# Mutants of a minibinder against a DUF1937 domain-containing protein

The target is a bacterial DUF1937 domain-containing protein.

Target sequence: MKKIYLAIPYTHEDASVREFRFELANQVTAKLINEGNIVYSPISSSHPLVKYGLPGHWDYWKEFDEFFIGVCDELHVVKADGWKQSTGVQAEIKIAETLGKPVIFIDVLDGDMVGV

Starting binder, the first template: QKVINLRKYRYIVAKIRYLAKNFTAEERKQKKELLKEIREEVLEALKVKSTFALQFMLNYIDIVLRELEEIDRAEQ

Folding the sequences together gives this model.
């Protein structure tokens, strides 16, 4: 049993992409929980809250991320489109590296072109 | 052998979900038919090999179909 922080790109100009990323976060979280882990998914918890207004500045989210990554054993990064260009994901990776936490990359969407 | 483009299908499903309440009843019927066609392709692929990507698509399509049905009921 590991304590996992799940990182996924979220921010996008297209709201339908943000909804997709939310759903992906939910299903990956469920998969990891069913595999016997404790999982924290910030996107799963924060997406429903966006409509009430959340801080947009990094000073708040840096402290938020340091706390939650610090209590976890590993950072798992979902390699969804745009993950390399996501400032949030890259900041989370840097925090995990600074804290000496393993960074595990998950390619759950590998095989997007599926033969039948 | 056929190849399914799951990336394209994810985009289509996401757009339908985002626009769900903006469709007319006829547009909503057309989108449900499209989702059901995609769903059948995903189910056929799952018979060959079960992957997270395929199971995710099935779940995602079913969520959106349920939401469209709820809108239909609310408009009756």
């Amino acid at each position: 049993m590991k304590k996992i922080y799940l990182a996924i790109p979220y921010t996008h100009e297209d709201a339908s992409v943000r909804e997709f990323r939310f759903e992906l976060a939910n299903q990956v979280t469920a998969k990891l929980i069913n595999e016997g882990n404790i999982v924290y998914s910030p996107i799963s918890s924060s997406h429903p809250l966006v409509k009430y207004g959340l801080p947009g500045h990094w000073d708040y989210w840096k402290e938020f991320d340091e706390f939650f990554i610090g209590v976890c054993d590993e950072l798992h990064v979902v390699k969804a489109d745009g993950w390399k260009q996501s400032t949030g994901v890259q900041a989370e990776i840097k925090i995990a590296e600074t804290l000496g936490k393993p960074v595990i990359f998950i390619d759950v969407l590998d095989g997007d072109m599926v033969g039948v | 052998q056929k190849v399914i483009n799951l990336r394209k299908y994810r985009y289509i499903v996401a757009k339908i979900r985002y626009l769900a309440k903006n469709f007319t009843a006829e547009e909503r019927k057309q989108k449900k038919e499209l989702l059901k066609e995609i769903r059948e392709e995903v189910l056929e692929a799952l018979k060959v090999k079960s992957t997270f990507a395929l199971q995710f698509m099935l779940n995602y399509i079913d969520i959106v179909l349920r939401e469209l049905e709820e809108i239909d009921r609310a408009e009756q």

The structures and the binding labels below are all computed; no measured affinity supports any of them.

## 1. Phe56→Val / Asn59→Leu

Is predicted binding to the target preserved, improved, or reduced following Phe56→Val / Asn59→Leu? Both residues sit on the binder's third helix. In the template, Phe56 lies against the target's Phe20, Glu23, Leu24 and Gln27, and Asn59 hydrogen-bonds to the target's Gln27.

Result: Reduced, by a large margin in the predictions. The mutant has no reliable modelled pose, so no new contacts can be read. A likely reason is that Val is smaller than Phe and not aromatic, while Leu cannot replace Asn's hydrogen bond. The two losses are not separated. The template stays as it was.

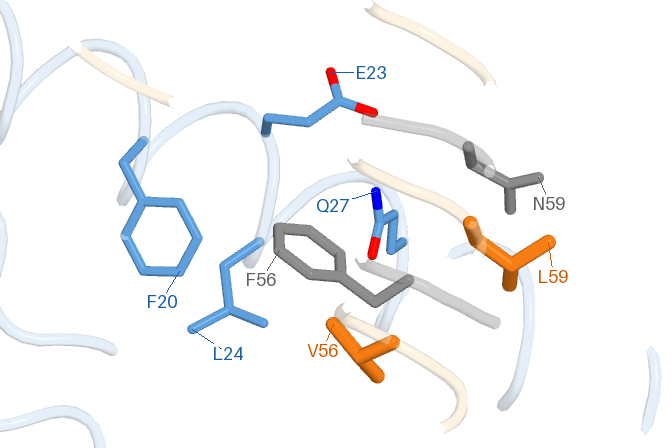
Close-up of Phe56→Val / Asn59→Leu, with target residues Phe20, Glu23, Leu24 and Gln27; the old side chain is gray, the new one orange and the target blue. Here and below, any dashes link polar atoms that lie close in one sampled model; the discussion ignores those that don't recur across predictions.

## 2. Val3→Trp / Ala53→Ser / Tyr60→Phe

Does Val3→Trp / Ala53→Ser / Tyr60→Phe make the binder stick better to the target, as far as the models can tell? In the template, Val3, on the edge strand, meets the target's Met113. Ala53 only grazes the target's Val108 and Leu109, and Tyr60 rests on its Phe20 and Glu23.

Result: Yes, predicted binding improves greatly. Trp3 now covers the target's Met113, Val114 and Gly115, the Ser53 side chain hydrogen-bonds to the backbone of Val108, and Phe60 keeps both of Tyr60's contacts. The larger nonpolar surface of Trp probably helps, but the three mutations share the credit. All three are carried into the new template.

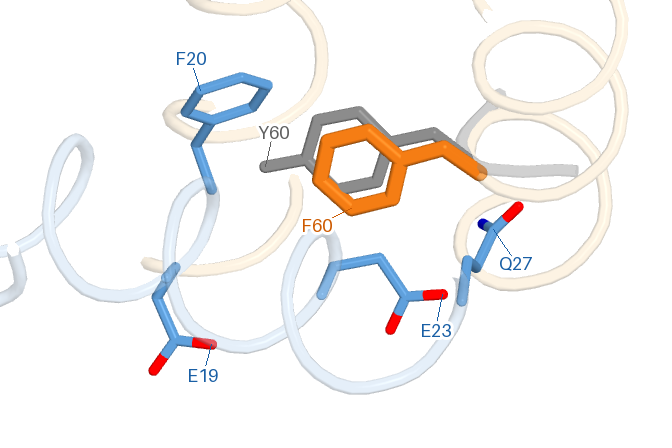
Close-up of Tyr60→Phe, with target residues Glu19, Phe20, Glu23 and Gln27.

## 3. Phe52→Gln / Phe56→Leu / Asn59→Thr

Is it true that Phe52→Gln / Phe56→Leu / Asn59→Thr would leave predicted binding unaffected? In the template, Phe52 touches the target's Gln27, Val28, Lys31 and Val108. Phe56 still covers Phe20, Glu23, Leu24 and Gln27, and Asn59 still hydrogen-bonds to Gln27.

Result: No, binding is predicted to drop sharply. The model settles on no trustworthy pose, so the fate of each contact is unknown. The mutant gives up two aromatic side chains at once, one of them for a polar Gln, which plausibly weakens a largely nonpolar patch. No single mutation can be blamed, and the template is kept.

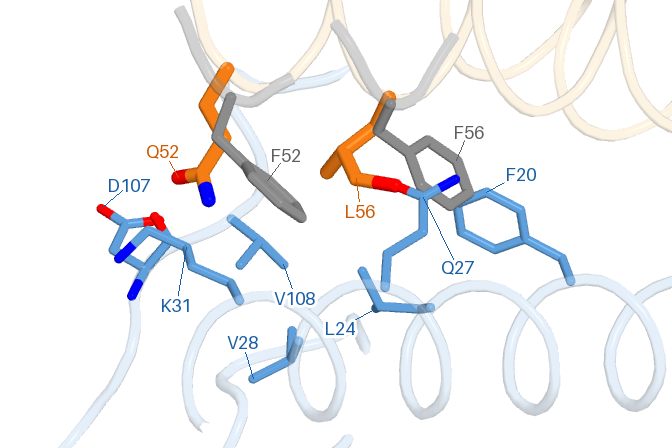
Close-up of Phe56→Leu and Phe52→Gln, with target residues including Phe20, Leu24, Gln27, Val28, Lys31 and Val108.

## 4. Tyr11→Met / Tyr18→Ile / Val48→Phe

Label the Tyr11→Met / Tyr18→Ile / Val48→Phe variant as a predicted gain, loss, or neutral. On the template's first helix, Tyr11 touches the target's Val17 and Phe20, and Tyr18 touches Ala15, Ser16 and Glu19. Val48, at the end of the second helix, meets Val116.

Result: Loss, and a large one in the predictions. No dependable pose emerges, so the contacts cannot show which of the three mutations does the damage. The template is unchanged.

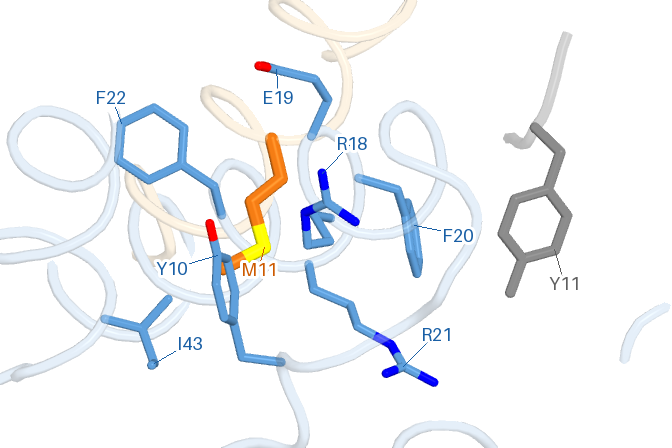
Close-up of Tyr11→Met, the variant laid onto the earlier design's pose, with target residues including Glu19, Phe20 and Phe22.

## 5. Arg10→Tyr / Tyr18→Val

Is predicted binding preserved, improved, or reduced following Arg10→Tyr / Tyr18→Val? In the template, Arg10 lies on the target's Phe20 and Leu109 and forms a salt bridge with its Asp112. Tyr18 contacts Ala15, Ser16 and Glu19.

Result: Improved, by a large margin in the predictions. Tyr10 gives up the salt bridge but keeps Phe20 and Leu109. Val18 keeps Ala15 and Glu19, and the binder's Arg17 now reaches Glu19 too. An aromatic Tyr probably suits Phe20 well enough to outweigh the lost charge pair, though Val18 may contribute. Both mutations join the template.

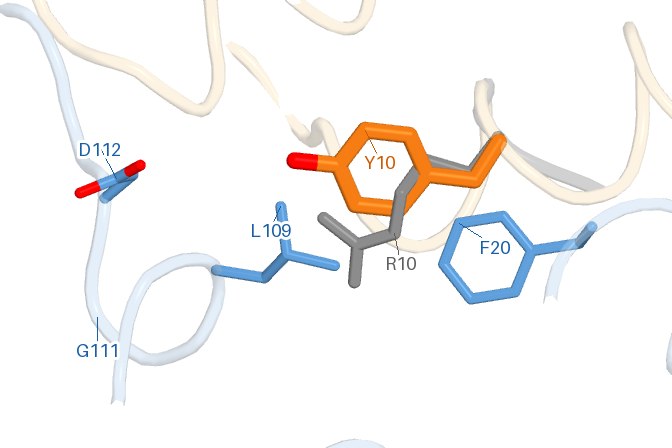
Close-up of Arg10→Tyr, with target residues Phe20, Leu109, Gly111 and Asp112.

## 6. Lys8→Ala / Glu41→Asn / Ile63→Lys

Would Lys8→Ala / Glu41→Asn / Ile63→Lys make the binder stick better in the predictions? In the template, Lys8 and Glu41 have no lasting contact with the target, and Ile63 lies only at the fringe of its Glu23.

Result: No, predicted binding gets worse. Yet Lys63 gains a salt bridge with the target's Glu23, Asn41 comes lightly against Val116, and the binder's Lys2 also settles on Val116. These contacts look favorable, so they do not explain the loss. The template stays.

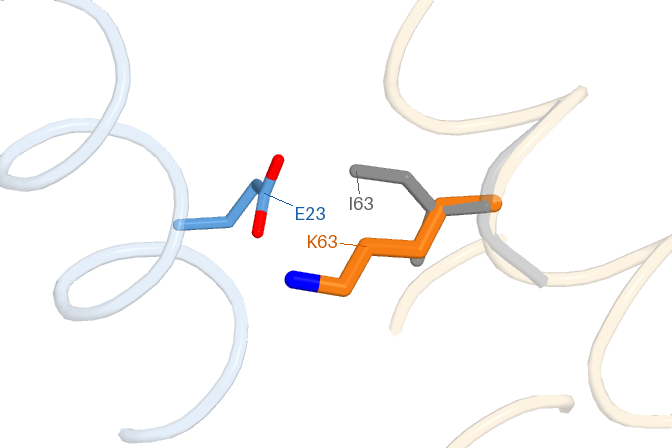
Close-up of Ile63→Lys, with target residue Glu23.

## 7. Lys2→Arg / Lys31→Ala / Met57→Ala

Is it true that Lys2→Arg / Lys31→Ala / Met57→Ala would leave predicted binding unaffected? All three are binder residues. Lys2 pairs with the target's Val116 backbone to backbone, while Lys31 and Met57 have no consistent contact with the target.

Result: Yes, essentially unaffected in the predictions. Arg2 keeps the backbone pairing and adds side-chain contact with Val116; the two new alanines touch nothing on the target. Arg and Lys are both long and positively charged, which probably makes this exchange mild. The template is not replaced.

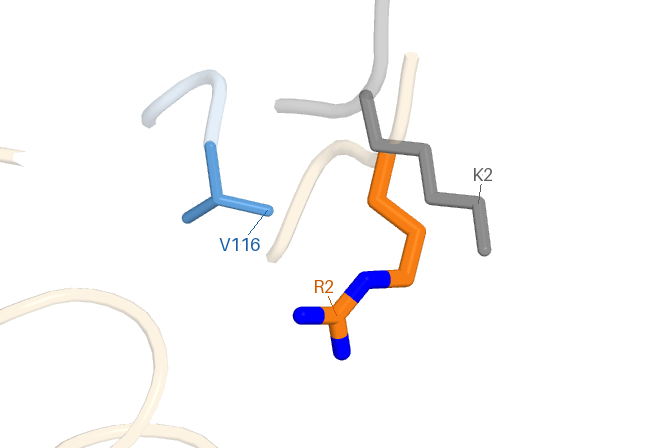
Close-up of Lys2→Arg, with target residue Val116.

## 8. Gln1→Val / Lys2→Tyr / Ala14→Glu

Label the Gln1→Val / Lys2→Tyr / Ala14→Glu variant as a predicted gain, loss, or neutral. In the template, Gln1 brushes the target's Gly115 and Val116, Lys2 holds its backbone pairing with Val116, and Ala14 sits against Ser16 and Phe20.

Result: Loss, again a large predicted one. The mutant's pose is too uncertain to read contacts from. A larger, charged Glu14 facing the nonpolar Phe20 is one plausible cause, but the other two mutations are not ruled out. The template stands.

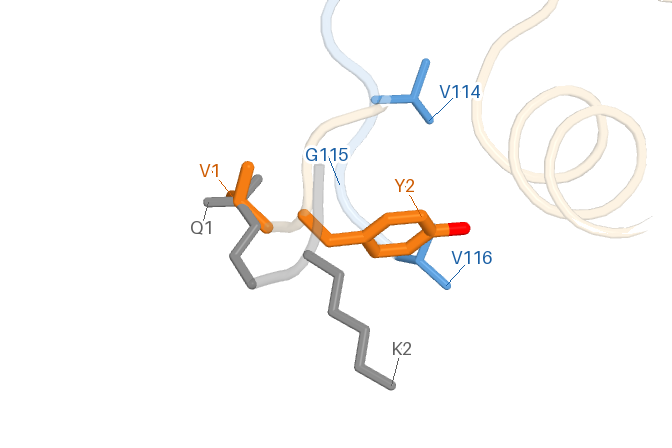
Close-up of Lys2→Tyr and Gln1→Val, the variant laid onto the earlier design's pose, with target residues Val114, Gly115 and Val116.

## 9. Ile4→Val / Ser53→His

Is predicted binding preserved, improved, or reduced following Ile4→Val / Ser53→His? In the template, Ile4 makes light contact with the target's Asp112 and Val114, and Ser53 hydrogen-bonds to Asp112.

Result: Reduced, by a large margin in the predictions. His53 loses the hydrogen bond and rests on Leu109 instead, Val4 lightly meets Met113 and Val114, and the binder's Phe52 lets go of Gln27. The bulkier His probably fits less well where Ser sat, though Val4 could share the blame. The template is retained.

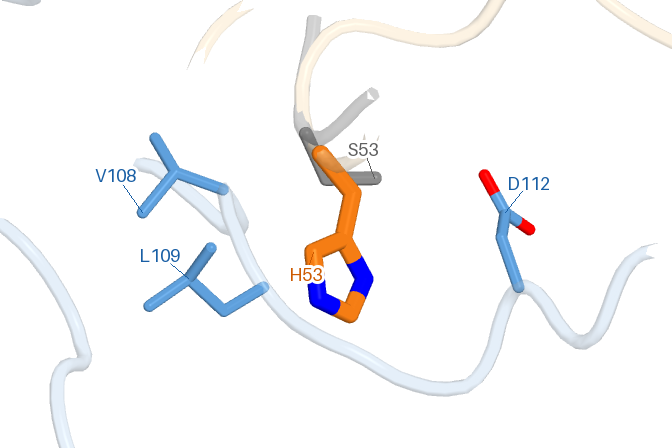
Close-up of Ser53→His, with target residues Val108, Leu109 and Asp112.

## 10. Trp3→Ile / Tyr11→Phe / Arg17→Asp

Does Trp3→Ile / Tyr11→Phe / Arg17→Asp make the binder stick better, according to the models? In the template, Trp3 covers the target's Met113 and Val114, Tyr11 touches Val17 and Phe20, and Arg17 forms salt bridges with Glu19 and Glu23.

Result: No, predicted binding becomes much worse. Ile3 keeps only Met113, Phe11 keeps only Val17, and Asp17 sits beside Glu19. Placing like charges together is probably costly, but the other two mutations also lose contacts. The template remains.

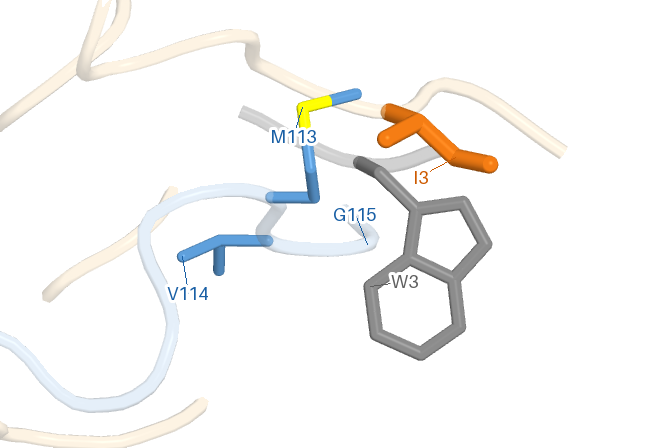
Close-up of Trp3→Ile, with target residues Met113, Val114 and Gly115.

## 11. Tyr11→Met / Val13→Ile

Is it true that Tyr11→Met / Val13→Ile would leave predicted binding unaffected? In the template, Tyr11 touches the target's Val17 and Phe20, while Val13 has no settled contact with the target.

Result: No, binding is predicted to rise, plainly though not hugely. Met11 keeps Val17 and Phe20 and adds Ser16; Ile13 still touches nothing on the target. Elsewhere, the binder's Arg7 gains a backbone pairing with Asp112, while Tyr10 loses Leu109. Met's flexible, nonpolar side chain probably suits this patch, but Ile13 may also matter. Both mutations enter the template.

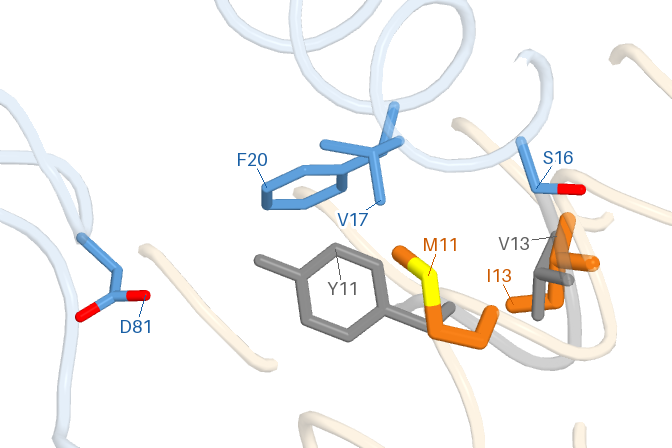
Close-up of Tyr11→Met and Val13→Ile, with target residues Ser16, Val17, Phe20 and Asp81.

## 12. Arg17→Ala / Ile63→Lys

Label the Arg17→Ala / Ile63→Lys variant as a predicted gain, loss, or neutral. In the template, Arg17 forms salt bridges with the target's Glu19 and Glu23, and Ile63 makes slight contact with Glu23.

Result: Neutral in the predictions. Ala17 still touches Glu19 but carries no charge, while Lys63 forms a salt bridge with Glu23. The new positive charge may compensate for the lost one. The template does not change.

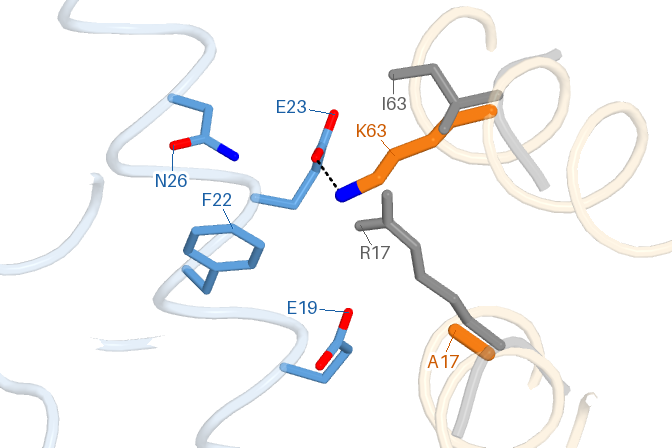
Close-up of Arg17→Ala and Ile63→Lys, with target residues Glu19, Phe22, Glu23 and Asn26.

## 13. Arg17→Ala / Glu41→Asn

Is predicted binding preserved, improved, or reduced following Arg17→Ala / Glu41→Asn? Arg17 again starts with its salt bridges to the target's Glu19 and Glu23; Glu41 has no stable partner there.

Result: Reduced, by a large margin in the predictions. Ala17 has only a faint contact with Glu19, and Asn41 has none. The binder's Arg7 also loses its backbone pairing with Asp112. Here no new positive charge replaces Arg17, which may explain the drop, but Asn41 could contribute. The template holds.

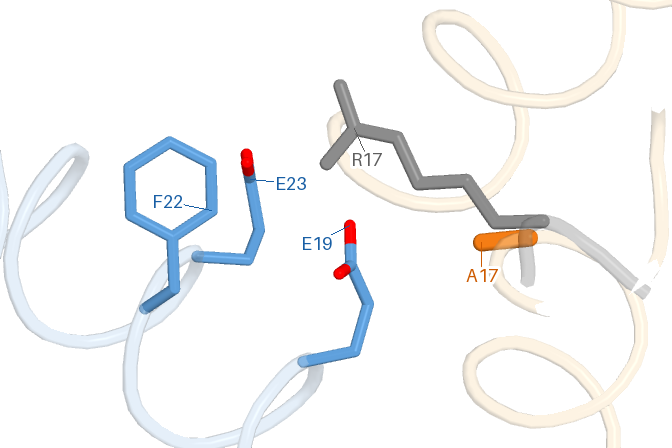
Close-up of Arg17→Ala, with target residues Glu19, Phe22 and Glu23.

## 14. Val48→Lys / Glu67→Lys

Does Val48→Lys / Glu67→Lys make the binder stick better in the predictions? In the template, Val48 rests on the target's Val116, and Glu67 is not in regular contact with the target.

Result: No, predicted binding gets worse. Lys48 stays against Val116, and its side chain hydrogen-bonds to that residue's backbone. Even so, a charged side chain is probably a poorer partner for nonpolar Val116. Lys67 touches nothing, yet its part is untested. The template is kept.

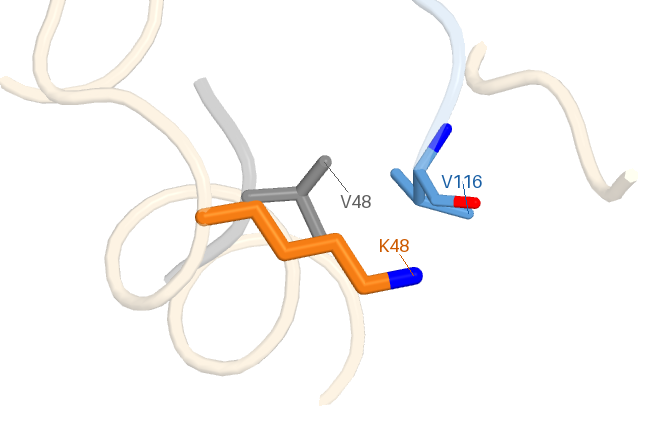
Close-up of Val48→Lys, with target residue Val116.

## 15. Trp3→Arg / Ile4→Val / Phe60→Tyr

Is it true that Trp3→Arg / Ile4→Val / Phe60→Tyr would leave predicted binding unaffected? In the template, Trp3 covers the target's Met113, Val114 and Gly115, Ile4 pairs with Val114 through the backbone, and Phe60 lies on Phe20 and Glu23.

Result: No, binding is predicted to drop. Arg3 keeps Met113 and pairs with Val114 through the backbone, Val4 keeps its own pairing, and Tyr60 adds a hydrogen bond to Glu19. The binder's Leu6, however, loses Asp112 and Val114. Replacing a large aromatic with a charged Arg is a likely cause, not an isolated one. The template stays.

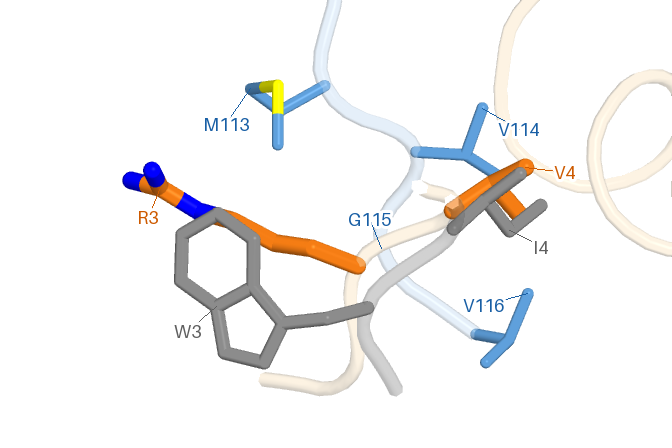
Close-up of Trp3→Arg and Ile4→Val, with target residues Met113, Val114, Gly115 and Val116.

## 16. Phe23→Met / Glu41→Asn

Label the Phe23→Met / Glu41→Asn variant as a predicted gain, loss, or neutral. Neither Phe23, in a loop, nor Glu41, on the second helix, has a lasting contact with the target in the template.

Result: Loss, and a large predicted one. The modelled pose is unreliable, and the template's contacts offer no explanation. Phe23 may support the binder's own fold, but that is only a guess. The template is unchanged.

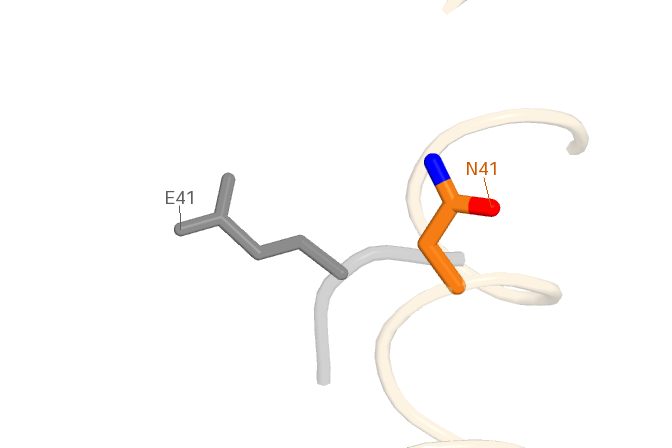
Close-up of Glu41→Asn, the variant laid onto the earlier design's pose; no target residue is close enough to be drawn.

## The best design

The mutant from section 11 is the overall best, predicted to bind far better than the starting design. It carries Val3→Trp, Arg10→Tyr, Tyr11→Met, Val13→Ile, Tyr18→Val, Ala53→Ser and Tyr60→Phe.

Final sequence: QKWINLRKYYMIIAKIRVLAKNFTAEERKQKKELLKEIREEVLEALKVKSTFSLQFMLNFIDIVLRELEEIDRAEQ

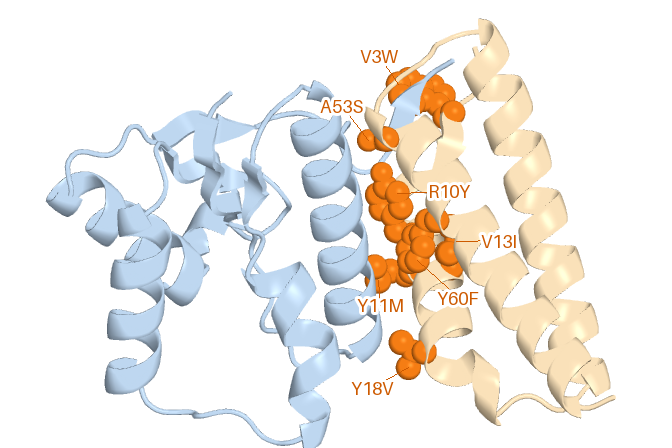
The whole final complex, target pale blue and binder pale orange, with the side chains that differ from the start as orange spheres.

## What this target wants from a binder

The predictions favor a nonpolar, partly aromatic face around the target's Phe20. Binder positions 10, 56 and 60 supply Tyr, Phe and Phe there, and position 11 supplies Met. Met11 appears in both a losing and a winning mutant, so its value depends on what accompanies it. Phe52 and Phe56 are best left aromatic, with Asn59 beside them, although these positions are never tested singly.

At the target's Met113 to Val116 edge, the predictions favor Trp at position 3 over Ile or Arg, and Val at position 48 over Phe or Lys. Backbone pairing by positions 2 and 4 anchors this edge. Arg is tolerated at position 2, while Ile4→Val occurs only in losing mutants, always with company.

Near the target's Glu19 and Glu23, a positive charge is favored. Arg17 provides it, and Lys63 may stand in when Arg17 is lost; Asp17 is best avoided. At position 53, small, polar Ser looks preferable to His, and at position 14, small Ala looks safer than Glu.

Finally, a residue without target contacts is not automatically free to change. Glu41→Asn appears only in losing mutants, though never alone, and Phe23→Met accompanies it in one of them. Caution is wise at both positions.